# Minibinder design against a FAS1-like dehydratase domain

A phenylalanine in one of the target's β-strands marked the middle of this binding site. The target was a FAS1-like dehydratase domain-containing protein from Pseudomonadota, and the 91-residue starting binder paired its first strand with that strand, with its first helix alongside. All structures and effects on binding described here came from computation, not experiment.

Target sequence: MEVDKSLVGTATPPFTVEVEKGAIRLFAEALQDENPLYRDAAFARRMGYNDVVAPPTFPTNFRPPQRQQWMLGLDEGRILAGEQYFNYERPIVAGDVLECRLHFVGIEEKTGRSGKMQLLVQELRAVDREGRLVVTNGRVVVYRVPGALSEKP

Starting binder: MNAEEAAEALFEALVKFVEGASFEEPPRSIRRIAEIEDDDDELRLRGRLRIDDHEVTSSVPIDDDVDEDDVLKVASRVMITARRAIRPARR

Folding the sequences together gives this model.
């Protein structure tokens, strides 16, 4: 089964992330990162932020509650991560309320020694209450297309 | 391990490096890439890491049966160079 290319340009339904300082603290503790920007609101305010700042990989936790439509029916054993990026218009701070959507941005196709591969470009985009983009968390996954014609009786 | 498994292992190493790094100022952009390059007669494992304006790339030739040491070599080269670029001397 190949990826349904007609789904390029679609997105998941929106979901809301309320950024809580307790969640930021737990994330920083899991990283064993003692940076006071993530833990000390008074320090963060002296640095010019309204509250503690989320670590830069924090949006990894922003996941849609339902599986993306363009991933349905694909063999998960053929899906590999290949690229991830974060682009910030500004840092995330405690108290932010972000509306998120995961977008299916595009497909690139390549042929390698293992056959055909489809590179699925996905972007989680988080906007604030004024509709301004805060962060894009992009992921490119590699799907190894089955040799369907050679595998059929 | 095969080439795809090596690329996934390299990607995971780059993920762990960024998560273990301490940033004095929040970066505006981070990009991590692990990939297999297939240039006719040569297969290469490539790692690339960009943090703001600093980009580091390293690669090694591989075959279809990749040694874990090759994955570690690429990861180490990227990590060492990236650490120097992120934390310049202040004197």
């Amino acid at each position: 089964m190949e990826v349904d290319k007609s789904l390029v340009g679609t997105a998941t339904p929106p979901f809301t992330v309320e950024v809580e300082k307790g969640a930021i603290r737990l994330f920083a503790e899991a990283l064993q990162d003692e940076n006071p920007l993530y833990r000390d609101a008074a320090f963060a305010r002296r640095m010019g932020y309204n509250d503690v700042v989320a670590p830069p990989t924090f949006p990894t936790n922003f996941r849609p509650p339902q599986r993306q439509q363009w991933m349905l029916g694909l063999d998960e054993g053929r899906i590999l991560a290949g690229e991830q990026y974060f682009n910030y218009e500004r840092p995330i701070v405690a108290g932010d309320v972000l509306e998120c959507r995961l977008h299916f941005v595009g497909i690139e196709e390549k042929t390698g020694r293992s056959g055909k591969m489809q590179l699925l470009v996905q972007e989680l985009r988080a906007v604030d209450r004024e509709g301004r983009l805060v962060v894009t968390n992009g992921r490119v996954v590699v799907y190894r297309v089955p040799g369907a014609l050679s595998e059929k009786p | 391990m095969n080439a795809e498994e090596a690329a996934e292992a390299l990607f995971e190493a780059l993920v762990k490096f960024v998560e273990g790094a301490s940033f004095e100022e929040p970066p505006r952009s981070i990009r991590r890439i692990a990939e297999i390059e297939d240039d006719d007669d040569e297969l290469r494992l490539r790692g690339r890491l960009r943090i703001d304006d600093h980009e580091v790339t390293s690669s090694v030739p591989i075959d279809d049966d990749v040694d874990e040491d090759d994955v570690l070599k690429v990861a180490s080269r990227v990590m060492i160079t990236a650490r120097r670029a992120i934390r310049p001397a202040r004197r």

Each trial placed replacements in the binder's parent sequence, the best design up to that point, and was compared with it.

## Helix 1 and the following loop

Trial 1 was E8M/F23L/P26M/I30L. Binder E8 had grazed target L80, F23 had met target N35 and P56, P26 had rested on target L37 and P91, and I30 had touched target P56 while pairing with F86. The predicted effect on binding was strongly detrimental. M8 and M26 found additional partners, but neither leucine packed against target P56, suggesting that the original shapes fitted better there.

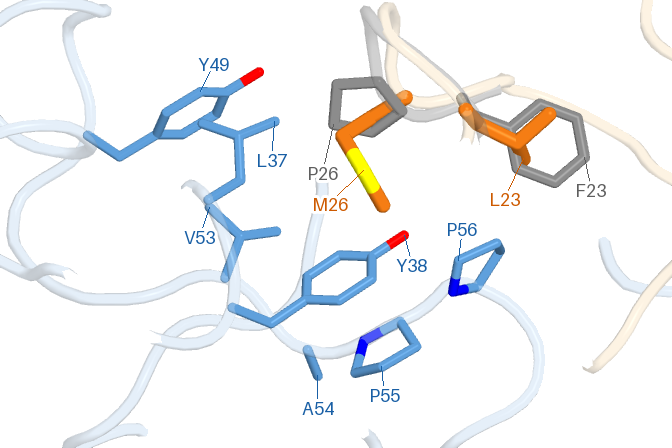
P26M and F23L near target L37, Y38, V53 and P56, with old side chains gray, new ones orange and target residues blue. Here and below, any dashes link polar atoms that lie close in one sampled model; the text follows the consensus of the predictions, so the two can differ.

Trial 2 was E4D/F23L/I33K/A34L. Binder E4 had lain against target L80 and R144, F23 against target P56 and I33 against target E83, while A34 had paired with target G82. The set was predicted to impair binding. The pose shifted, the shorter D4 only brushed target L80 and A81, and binder F11 lost its packing on target A81, G82 and E83, a plausible cost.

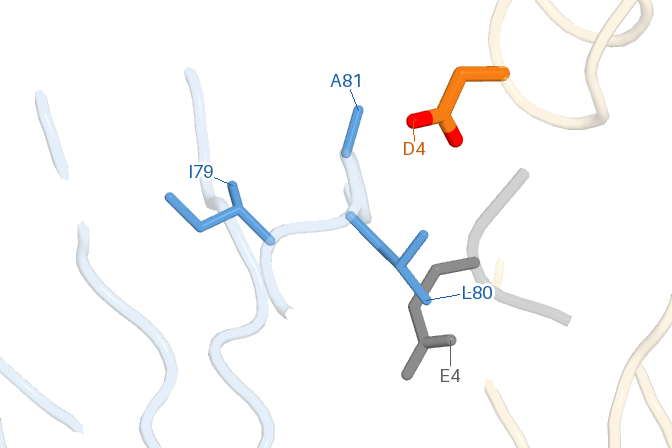
E4D near target I79, L80 and A81, with the old binder overlaid on the new pose.

Trial 3, E4Y/L43R, replaced the glutamate beside target L80 and R144 and a strand 2 leucine resting on target R113. The model flagged a possible affinity gain, and this became the parent sequence. Y4 kept the glutamate's partners, and both new residues hydrogen-bonded to target S114. The ring's broader surface may have helped, even as R43 brought a like charge near target R113, but neither replacement was tested alone.

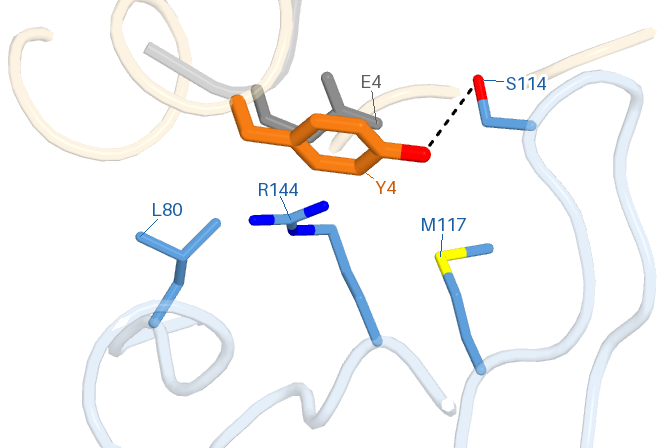
E4Y among target L80, S114, M117 and R144.

Trial 4 was Y4P/P26Q/R28M/I62L. Binder Y4 had touched target L80, S114 and R144, P26 had touched target L37 and P91, R28 had paired with target Y88, and I62 had no stable partner. Predicted affinity was compromised. P4 retained only target R144, while Q26 traded the proline's partners for target Y38, V53 and A54. The lost packing probably outweighed the new contacts, including those of M28.

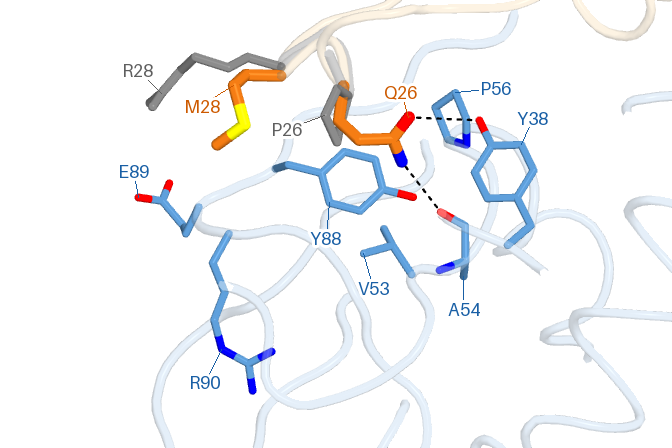
P26Q and R28M near target Y38, V53, A54, Y88 and E89.

## Strand 1 and the target's R113 loop

Trial 5 was R31K/I33V. Binder R31 had formed a salt bridge with target E83 and leaned on target Y85, and I33 had also touched target E83. In the prediction, the variant matched the parent sequence, which was retained. Lysine kept the salt bridge and valine the packing, so these conservative replacements apparently did the same jobs.

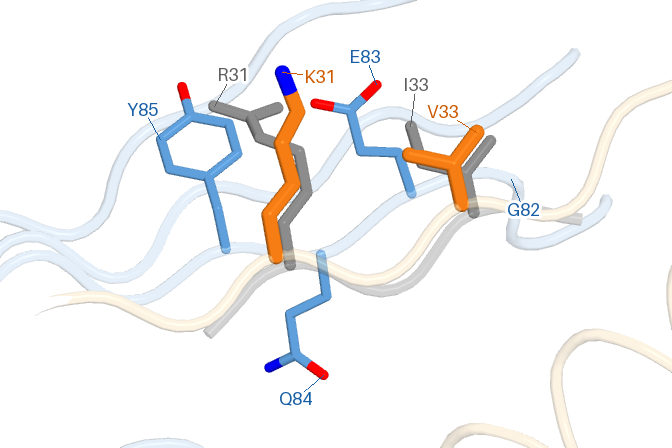
R31K and I33V beside target E83 and Y85.

Trial 6 was R28M/D64N. Binder R28 had paired with the backbone of target Y88, and D64 had formed a salt bridge with target R113. The computed effect on binding was neutral, and neither replacement was kept. M28 preserved the pairing and lay along target Y88 through P91, while N64 lost the bridge. Either both changes mattered little or they cancelled.

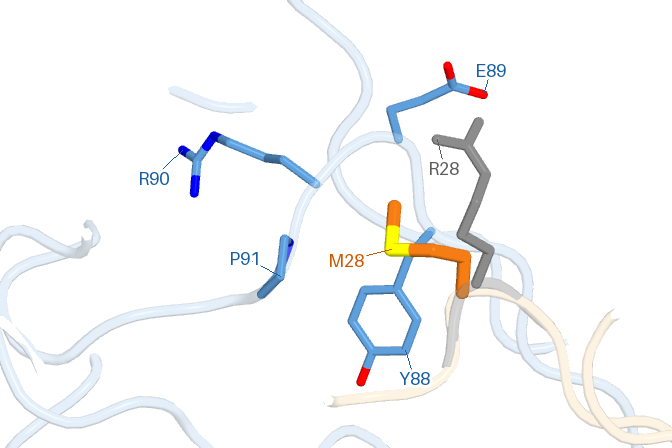
R28M against target Y88, E89, R90 and P91.

Trial 7 was D38E/R43D. Binder D38 had skimmed target G112 and R113, while R43 had touched target R113 and hydrogen-bonded to S114. The pair was not predicted to move binding and was set aside. E38 hydrogen-bonded to the backbone of target R113, and D43 formed a salt bridge with that arginine, but binder D64 lost its own. One acid may simply have displaced another.

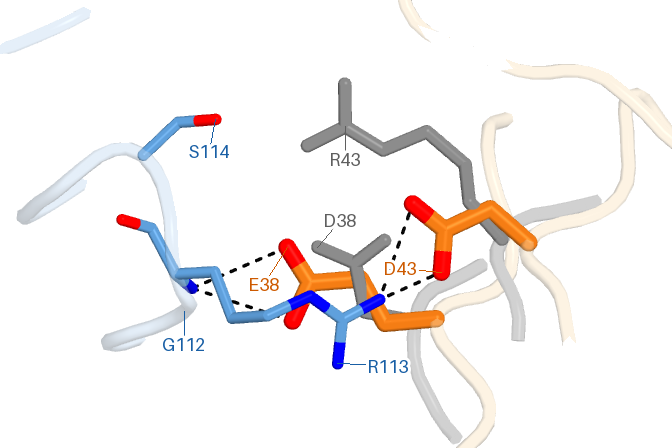
D38E and R43D beside target G112, R113 and S114.

## The central strand and its flanks

Trial 8 was F11I/I30N. Binder F11 had covered target A81 through Q84, and I30 had packed against target P56 and F86. The flag was a large predicted affinity loss. The variant could not be placed confidently, so its contacts were unknown. Shrinking one hydrophobic side chain and making the other polar probably undermined the core of the interface.

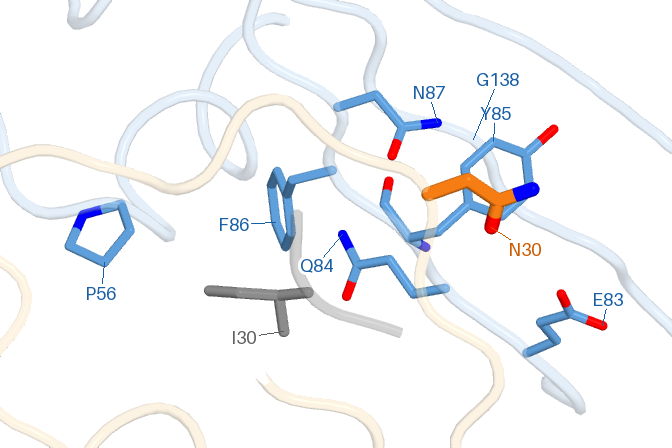
I30N near target P56 and F86, with the variant overlaid on the earlier design's pose.

Trial 9 was P26V/R31Y. Binder P26 had sat against target L37 and P91, and R31 had bridged to target E83 beside Y85. Modelled affinity fell. V26 touched target P56 instead of the proline's partners, and Y31 offered target E83 only a neutral hydrogen bond in place of the salt bridge. Losing either the proline's fit or the positive charge could explain the result.

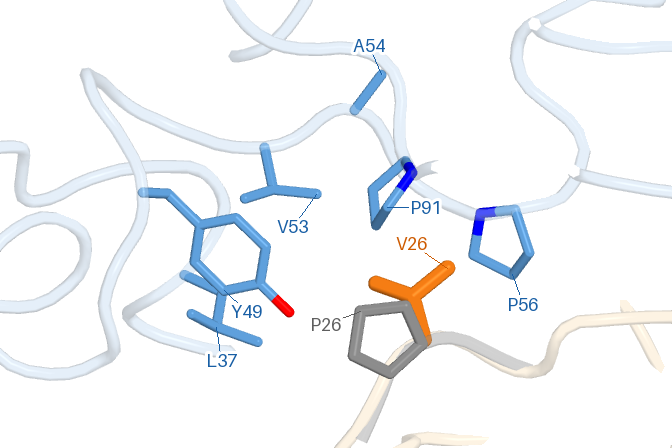
P26V near target L37, V53, P56 and P91.

Trial 10 was S29Y/A34L. Binder S29 had lightly touched target F86 and N87, and A34 had paired with target G82. This variant fell far below the parent sequence in predicted binding. Y29 packed on target N87 and L34 kept its pairing, so local contacts did not explain the drop. Elsewhere, binder Y4, S22 and F23 lost contacts with target R144, D33 and P56, respectively, perhaps because the added bulk changed how the binder sat.

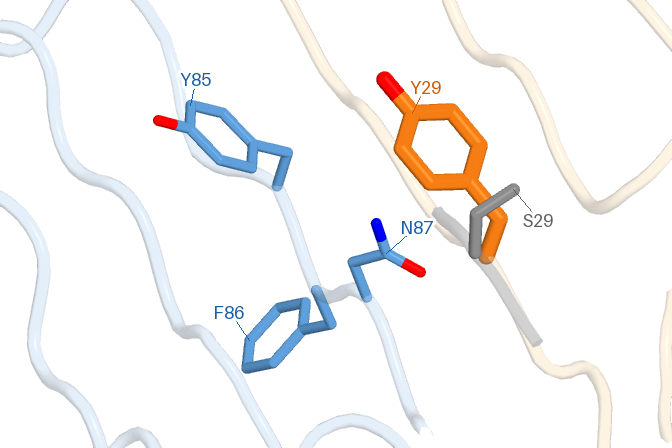
S29Y beside target Y85, F86 and N87.

Trial 11 was Y4Q/E19L/R28Y/D64E. Binder Y4 had spanned target L80, S114 and R144, E19 had touched target L31 and T57, R28 had paired with target Y88, and D64 had bridged to target R113. The expected effect on binding was sharply unfavorable. L19 and Y28 kept the old contacts, but Q4 retained only target L80 and E64 had no stable partner. As in trial 4, losing the tyrosine was a likely contributor.

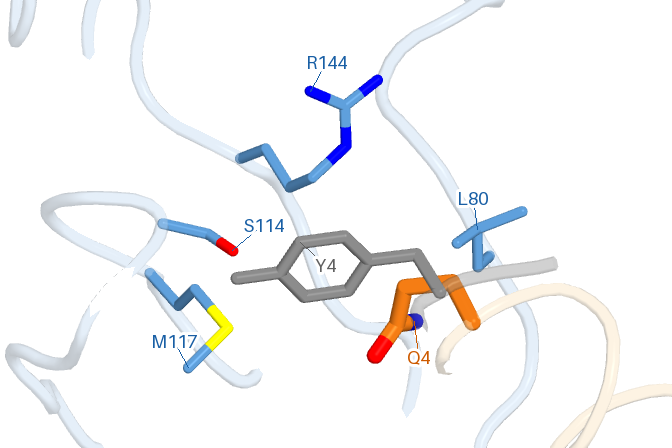
Y4Q near target L80, S114, M117 and R144.

Trial 12 was V18A/I30V/R32K/R43L. Binder V18 had grazed target T57, I30 had packed on target P56 and F86, and R32 and R43 had hydrogen-bonded to target Q84 and S114, respectively. The set was predicted to weaken binding greatly. K32 kept its hydrogen bonds, but A18 lost contact, L43 lost target S114, and V30 retained only backbone pairing. Valine was probably too short to fill the isoleucine's space.

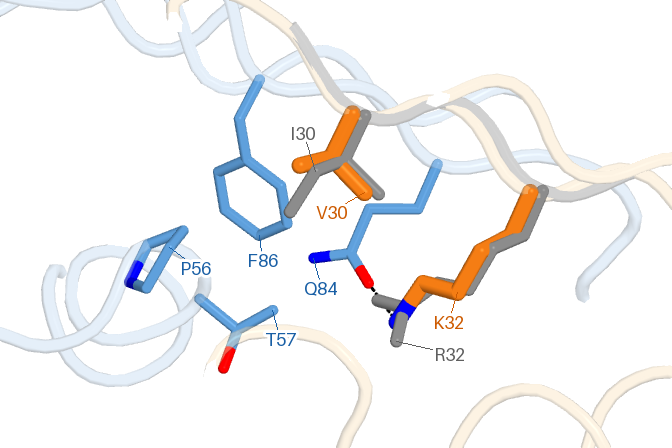
R32K and I30V near target P56, T57, Q84 and F86.

Trial 13 was S22Y/S29N. Binder S22 had hydrogen-bonded to target D33, and S29 had brushed target F86 and N87. The model flagged a possible affinity loss. Y22 made a backbone hydrogen bond to target N35, and N29 bonded to target N87, but binder E8 and F23 lost their packing on target L80 and P56, respectively. The new polar contacts apparently did not compensate.

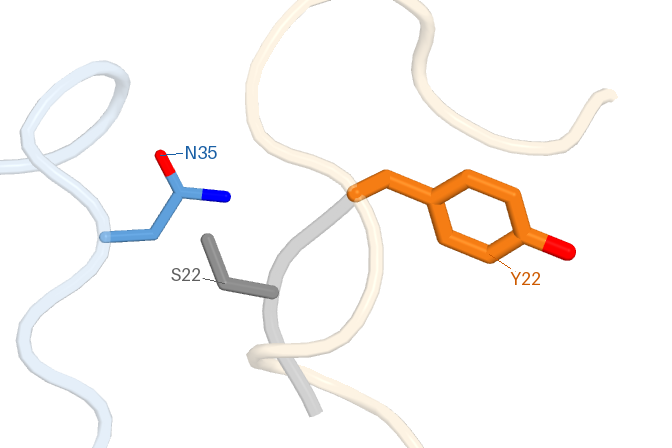
S22Y near target N35, with the old binder overlaid on the new pose.

## Around target Q84 and R144

Trial 14 was N2D/A13K/R32I/A85R. Only binder R32 had held a stable contact, bonding to target Q84 through both backbone and side chain. Predicted affinity improved, and the variant became the parent sequence. D2 formed a salt bridge with target R144, binder E8 gained a hydrogen bond to the backbone of target A81, and I32 kept the strand pairing. K13 and R85 had no stable partners. The new bridge and isoleucine's preference for strands may both have helped, though neither was isolated.

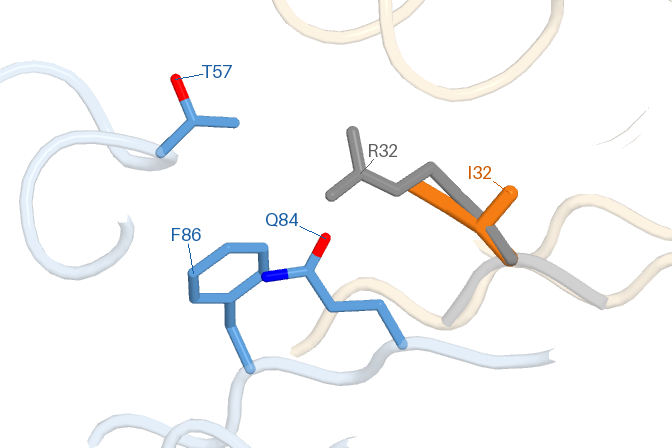
R32I near target T57, Q84 and F86.

Trial 15 was S22R/I32H. Binder S22 had by then only grazed target D33, and I32 had paired with target Q84. Computed binding was level with the parent sequence, which stayed in place. R22 formed a salt bridge with target D33 and H32 restored a side-chain hydrogen bond to target Q84, while binder E19 lost contact with target T57. The added polar bonds may have barely repaid the cost of displacing water.

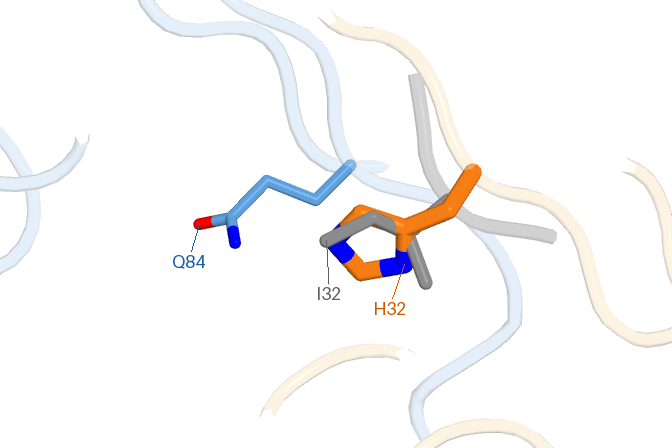
I32H beside target Q84.

Trial 16 was F11R/E19N. Binder F11 had lain across target A81 through Q84, and E19 against target L31 and T57. The predicted effect on binding was severely detrimental. N19 kept its partners, but R11, despite hydrogen-bonding to target Q84, packed only on A81 and approached the like-charged R139. Binder D2 and E8 also lost their contacts. Together with trial 8, this suggested that the site favored a flat, uncharged ring.

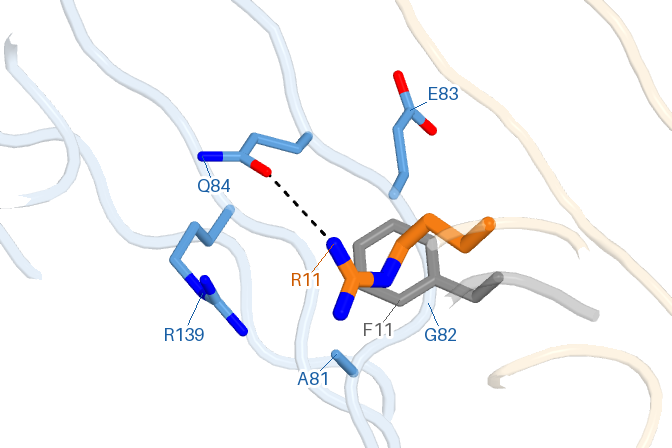
F11R near target A81, G82, E83, Q84 and R139.

## The complete interface

The best design came from trial 14 and carried N2D/E4Y/A13K/R32I/L43R/A85R. It was predicted to bind better than the starting binder, with a confidently modelled interface.

Final binder: MDAYEAAEALFEKLVKFVEGASFEEPPRSIRIIAEIEDDDDERRLRGRLRIDDHEVTSSVPIDDDVDEDDVLKVASRVMITARRRIRPARR

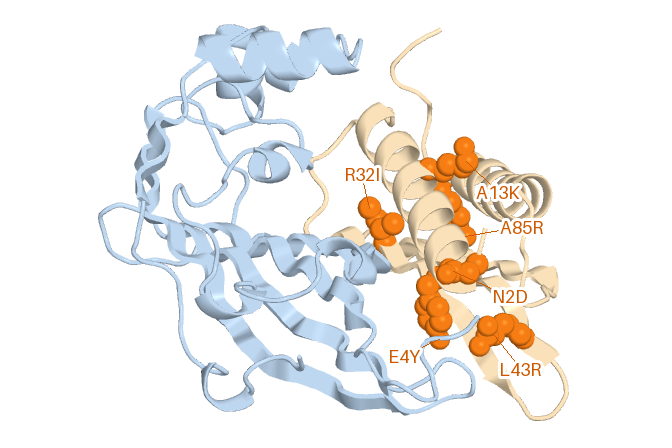
The final complex, with the target pale blue, the binder pale orange and side chains that differ from the start shown as orange spheres.

The predictions favored backbone pairing of binder positions 28, 30, 32 and 34 with target Y88, F86, Q84 and G82, supported by well-fitted hydrophobic side chains. These were binder F11 over target A81 through Q84, I30 against target P56 and F86, F23 on target P56, P26 between target L37 and P91, and Y4 near target S114 and R144. They also favored an acid at binder position 2, facing target R144, and a base at 31, facing target E83. Binder positions 32 and 43 tolerated varied chemistry.

Because replacements always came in groups, these preferences remained inferences. The predictions argued against smaller or charged residues at binder position 11, departures from isoleucine at 30, larger side chains at 29 or 34, and trading established packing for extra polar contacts.